Engineer: The target is a universal stress protein from Calditrichota.

Target sequence: MFKKVVIAADGSSTSLKAAEKAIGIARQFSAKLKVVVVIDQRVFFIPHDYLPESSGYFKVLEELRAGAERILENIQKVAEKEGLSDIEVEIREGSVVDEIVAAAKKFRADLLIIGAVGKTGAERGVLGSTAQALTTQSPCSLLIVKK

Starting minibinder: MRRINFNPSALSPEERERIKADPESISWSALDASAPPDEDDPLWIAFMALLEALRNGVFDDDDSFELVNN

Co-folded model of the target and the binder:
Amino acid sequence: MFKKVVIAADGSSTSLKAAEKAIGIARQFSAKLKVVVVIDQRVFFIPHDYLPESSGYFKVLEELRAGAERILENIQKVAEKEGLSDIEVEIREGSVVDEIVAAAKKFRADLLIIGAVGKTGAERGVLGSTAQALTTQSPCSLLIVKK
Amino acid sequence: MRRINFNPSALSPEERERIKADPESISWSALDASAPPDEDDPLWIAFMALLEALRNGVFDDDDSFELVNN
């Protein structure tokens, strides 16, 4: 019986499908659901000498955070439409895998849900790097939602 | 690592219907699993819960997933 579910989303079609399954599971088992979006910290350490206005990294971070907020808003709307009111959302910044694991531990999740591929891996048909890393690092049962 | 890989598109329509009616009837030859069924194993407990969710329409007929425990 699942009691506390975390879904990690990145805005890809696969992660949205995973979020829909997470909502259905949470409703089925009357579980608490937490939605986590991670802004990859690598944007802070990669200089972009060829970017217009050369000092645009704060603008990029602002856009990434706005995008993360839209992902959360869309998932919240689906959850509300399905009648799931006990939902928590969080935007984290850092190493993607580490922040997902930390969020699952902090929430005391008994199920972690993720899509099989993210934004960059869908056309390869291969398990994405985040999902692959979580197969060994997840602190609880991991559900990988495929196509 | 311990895992169960569920791929319903590899099943016949009759097998899918049987699983919906009785999740415990699932043929282990239709699963790619790292260990046999064990009612005390958290992996199998979680998998049976997911089959109940499938029975109740959370998953579409051809949705596939992988369940992993460390």

Analyst: All structures and binding outcomes here are model predictions, not measurements.

Engineer: What does L50M+D63R+V68S do to the starting template?

Analyst: The model finds it much less likely to bind and cannot place it reliably. In the template, helical Leu50 rests against target Phe2, Ile25 and Leu143, loop Asp63 forms salt bridges with target Lys17 and Lys21, and strand Val68 touches target Thr135. Arginine may repel those lysines, and serine offers less nonpolar surface, but neither effect is isolated.

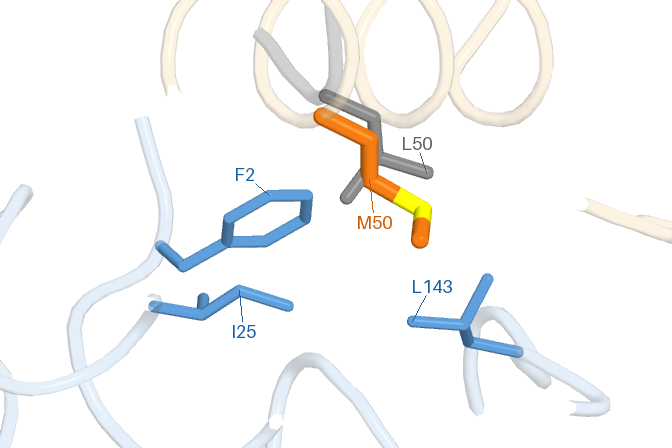
L50M overlaid on the earlier pose near target Phe2, Ile25 and Leu143, with the old side chain gray, the new orange and target residues blue. Dashes in these pictures mark polar contacts in a single prediction; the discussion ignores those that don't recur across predictions.

Engineer: And S64D+N70Q?

Analyst: Predicted binding is about unchanged. The binder's loop residue 64 keeps its backbone hydrogen bond to target Lys146, which needs no particular side chain. At the binder's tip, Gln70 still touches target Thr136 and bonds to the backbone of target Thr135 instead of Ser138.

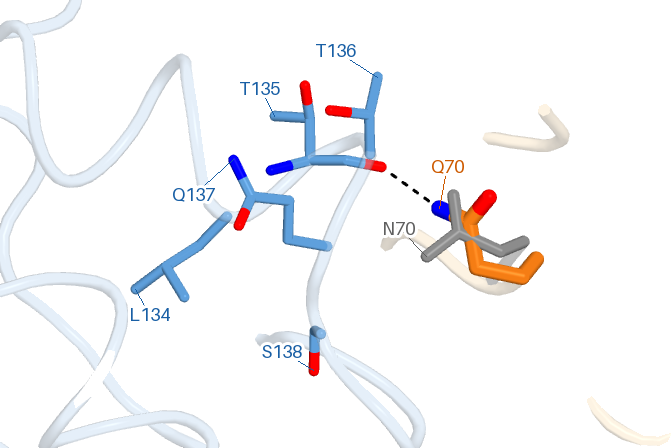
N70Q beside target Thr135, Thr136 and Ser138.

Engineer: What about L50F+A53S, both in the second helix?

Analyst: Binding becomes far less likely, by the model. Phe50 keeps leucine's partners and adds target Leu111, while Ser53 gains a hydrogen bond to target Gln28. However, binder Asp63 loses target Lys17. The ring may be too bulky, though serine could also be responsible.

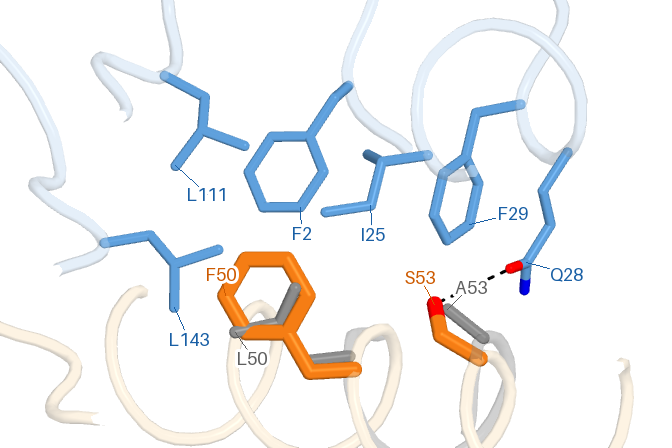
L50F+A53S with target Phe2, Ile25, Gln28, Leu111 and Leu143.

Engineer: How does L50M+S64G fare?

Analyst: The model sees no real difference. Flexible, nonpolar Met50 meets the same target residues as leucine, and Gly64 preserves the backbone bond. This points toward D63R or V68S as the first candidate's problem.

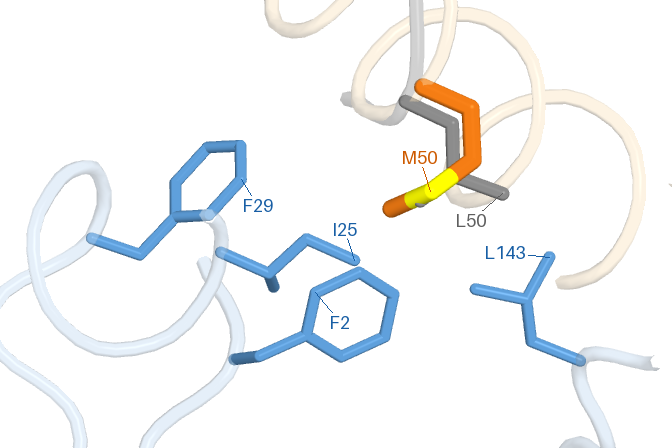
L50M among target Phe2, Ile25 and Leu143.

Engineer: Suppose we make A46S+L67W+V68Q.

Analyst: That candidate is much less likely to bind, by the model, and its placement is uncertain. Template Ala46 touches target Phe2, Leu67 touches target Leu143, and Val68 pairs its backbone with target Leu142. Added polarity or tryptophan's bulk might disrupt these nonpolar contacts and the strand pairing.

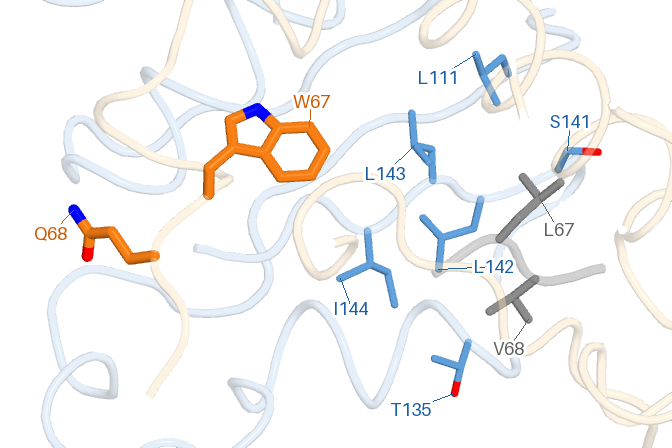
V68Q and L67W overlaid on the earlier pose near target Thr135, Leu142 and Leu143.

Engineer: What happens with N56R+V58D?

Analyst: The predicted chance of binding falls. Arg56, in the helix, retains asparagine's hydrogen bond to target Gln28 but puts positive charge near target Arg27. In the following loop, Asp58 loses valine's contact with target Gly24 and its backbone bond to target Lys21. Either could hurt.

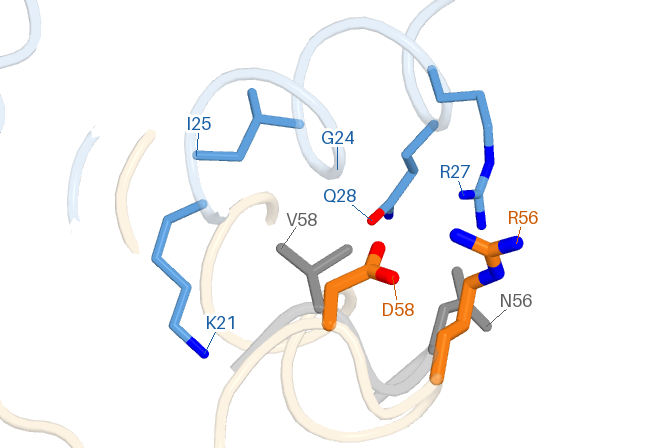
V58D and N56R near target Lys21, Gly24, Arg27 and Gln28.

Engineer: And E66I+N69Q, along the binder's second strand?

Analyst: It is about as likely to bind as the template, by the model. Ile66 trades a salt bridge to target Lys146 for nonpolar contact with that residue and target Ile144, apparently an even exchange. Gln69 keeps asparagine's hydrogen bond to target Ser141.

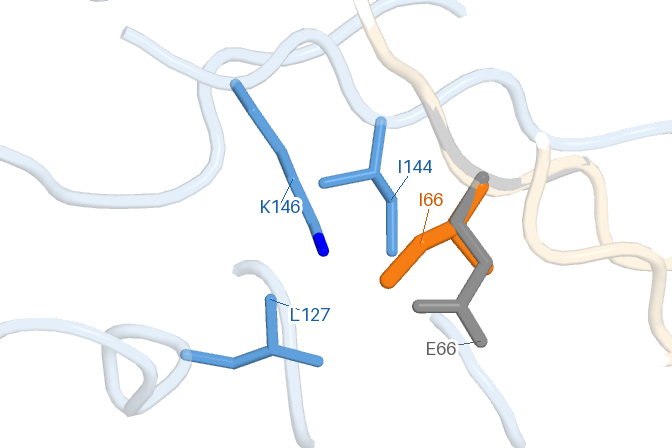
E66I beside target Ile144 and Lys146.

Engineer: What does A49G+D60K do?

Analyst: The model rates it more likely to bind, so it becomes the template. Helical Ala49 lay against target Phe2 and Phe29, which glycine only grazes. Loop residue 60 merely brushes target Lys21 before and after. Binder Glu66 gains contact with target Ile144 and Leu50 loses target Ile25, but the contacts don't explain the improvement.

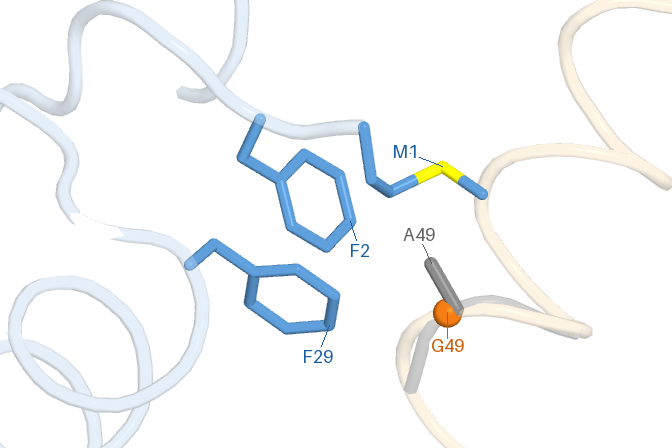
A49G near target Met1, Phe2 and Phe29.

Engineer: How about V58G+N70D?

Analyst: Predicted binding is far less likely. Gly58 loses hold of target Lys21 and Gly24, and Asp70 of target Thr136 and Ser138. Glycine may loosen the loop, while aspartate lacks the amide that can donate a hydrogen bond to the target's backbone.

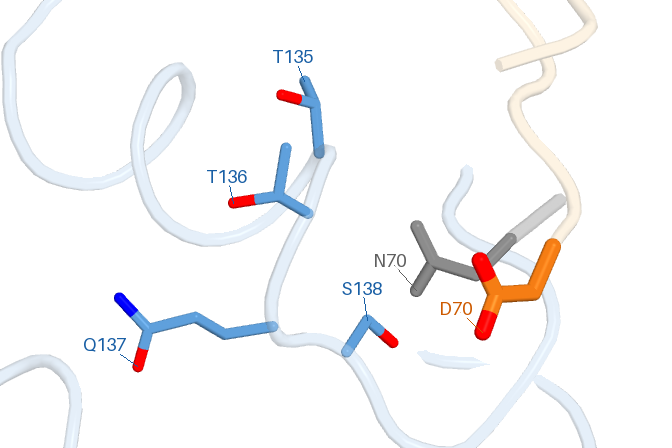
N70D near target Thr135, Thr136 and Ser138.

Engineer: What comes of L54F+E66I?

Analyst: This pair is more likely to bind, by the model, and is carried forward. Helical residue 54 has no lasting target contact either way. Ile66 again replaces the salt bridge with packing against target Lys146, and binder Val58 and Val68 settle against target Lys21 and Leu142, respectively. E66I was earlier part of a neutral pair, so the credit is unclear.

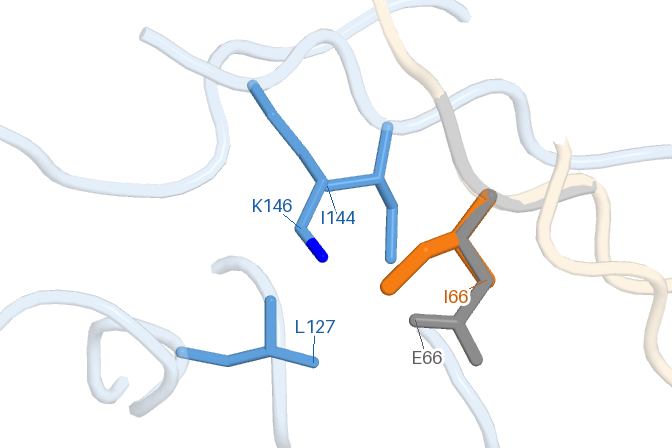
E66I with target Leu127, Ile144 and Lys146.

Engineer: And R16I+A46E?

Analyst: The predicted likelihood of binding holds steady. Residue 16, in the binder's first helix, makes no stable target contact before or after. Glu46 keeps alanine's contact with target Phe2 and reaches target Met1 and Ser141, perhaps offsetting losses such as binder Ile66's packing against target Ile144.

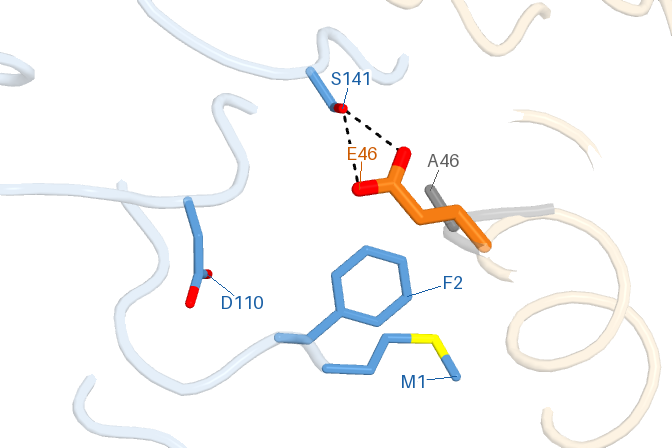
A46E near target Met1, Phe2 and Ser141.

Engineer: What about M1P+N7D+S64A, all in loops?

Analyst: By the model, binding is about equally likely, so the template stays. Pro1 newly touches target Thr136, residue 7 remains out of contact, and Ala64 adds packing to its backbone bond with target Lys146. These additions bring no clear gain.

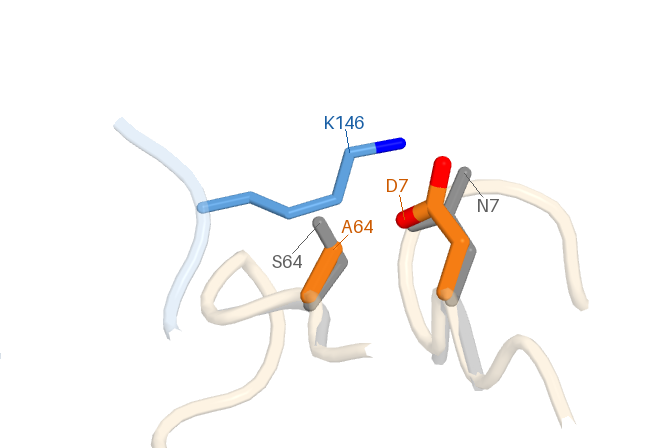
S64A and N7D, with target Lys146.

Engineer: How does L50Y+N56K do?

Analyst: The model makes binding much less likely. Tyr50 only skims target Phe2 and loses target Leu143, while Lys56 touches target Gln28 without asparagine's hydrogen bond. Together with L50F, this suggests rings fit poorly at binder position 50, though neither appears alone.

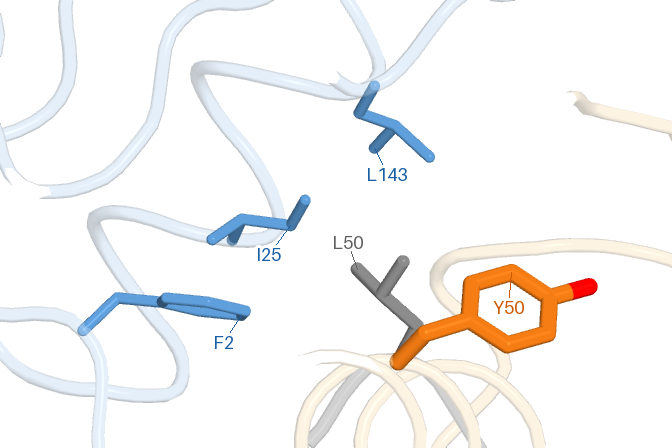
L50Y near target Phe2, Ile25 and Leu143.

Engineer: What is the result of N7D+S64A+N69Q?

Analyst: It is more likely to bind, by the model, and becomes the template. Asp7 stays out of contact, and Ala64 again nestles against target Lys146. The longer Gln69 keeps the hydrogen bond to target Ser141 and adds packing there. Each substitution has appeared in a neutral candidate, so the benefit may depend on the combination.

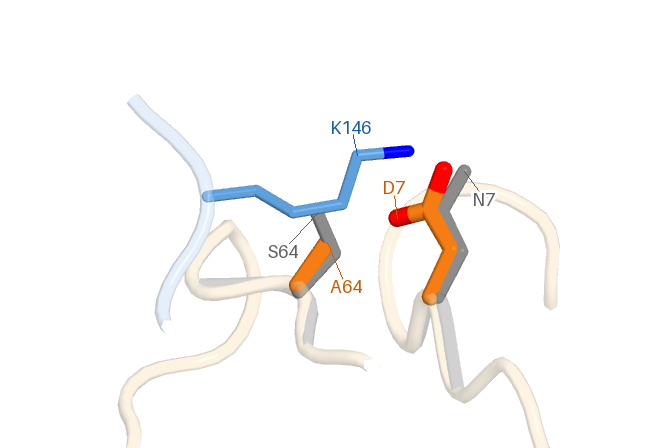
S64A and N7D, shown with target Lys146.

Engineer: And A46L+V58T+N70F?

Analyst: Its predicted chance of binding drops sharply. Leu46 still meets target Phe2, and Thr58 keeps the backbone bond to target Lys21 but loses packing there. Phe70 touches more of the target, including Cys140, yet gives up asparagine's hydrogen bonds to the backbone of target Thr135 and Ser138. That loss may contribute.

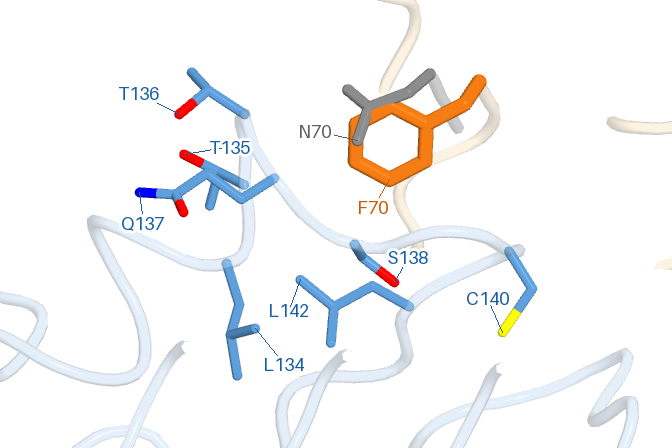
N70F among target Thr135, Thr136, Ser138 and Cys140.

Engineer: What about A53G+N56S?

Analyst: The model considers it far less likely to bind. Gly53 loses alanine's faint contact with target Ile25, and the shorter Ser56 bonds to target Gln28 without packing against it. Binder Val58 and Asp63 also lose packing against target Lys21, suggesting that the helix end and adjoining loop loosen.

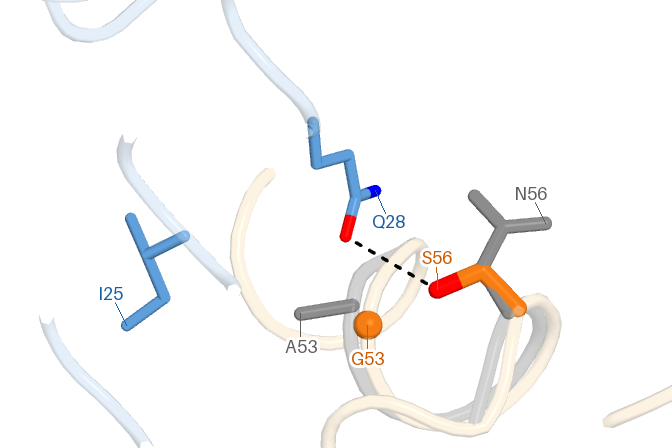
N56S and A53G near target Ile25 and Gln28.

Engineer: Which design comes out best?

Analyst: The one carrying N7D+A49G+L54F+D60K+S64A+E66I+N69Q. By the model, it is far more likely to bind than the start, with a confidently predicted interface.

Final sequence: MRRINFDPSALSPEERERIKADPESISWSALDASAPPDEDDPLWIAFMGLLEAFRNGVFKDDDAFILVQN

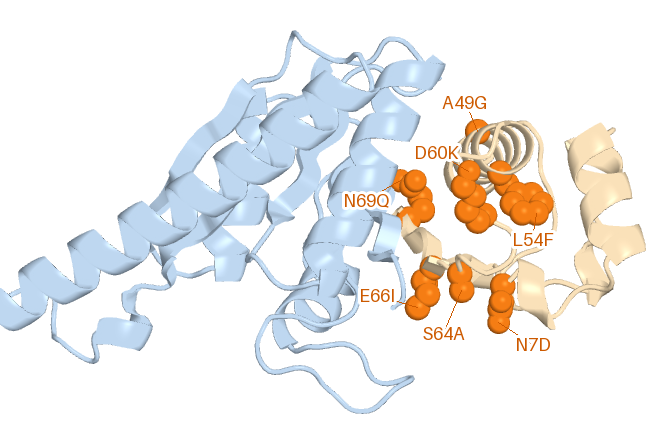
The final complex, with the target pale blue, the binder pale orange and side chains that differ from the start as orange spheres.

Engineer: So what does this target want?

Analyst: The predictions favor a binder strand pairing through residues 64, 66 and 68 with target Lys146, Ile144 and Leu142. Binder position 64 accepts several small side chains, 66 takes isoleucine or glutamate, and 68 is best left as valine. Amides suit binder positions 69 and 70, bonding to target Ser141 and the nearby backbone.

On the binder's helix and loop, they favor leucine or methionine at 50 against target Phe2 and Leu143, alanine at 53, asparagine at 56 for target Gln28, valine at 58 beside target Gly24, and aspartate at 63 facing target Lys17 and Lys21.

They disfavor binder candidates with rings at 50, positive charge at 56 or 63, polar residues at 68, or no amide at 70. These lessons are inferences, since every candidate combines substitutions.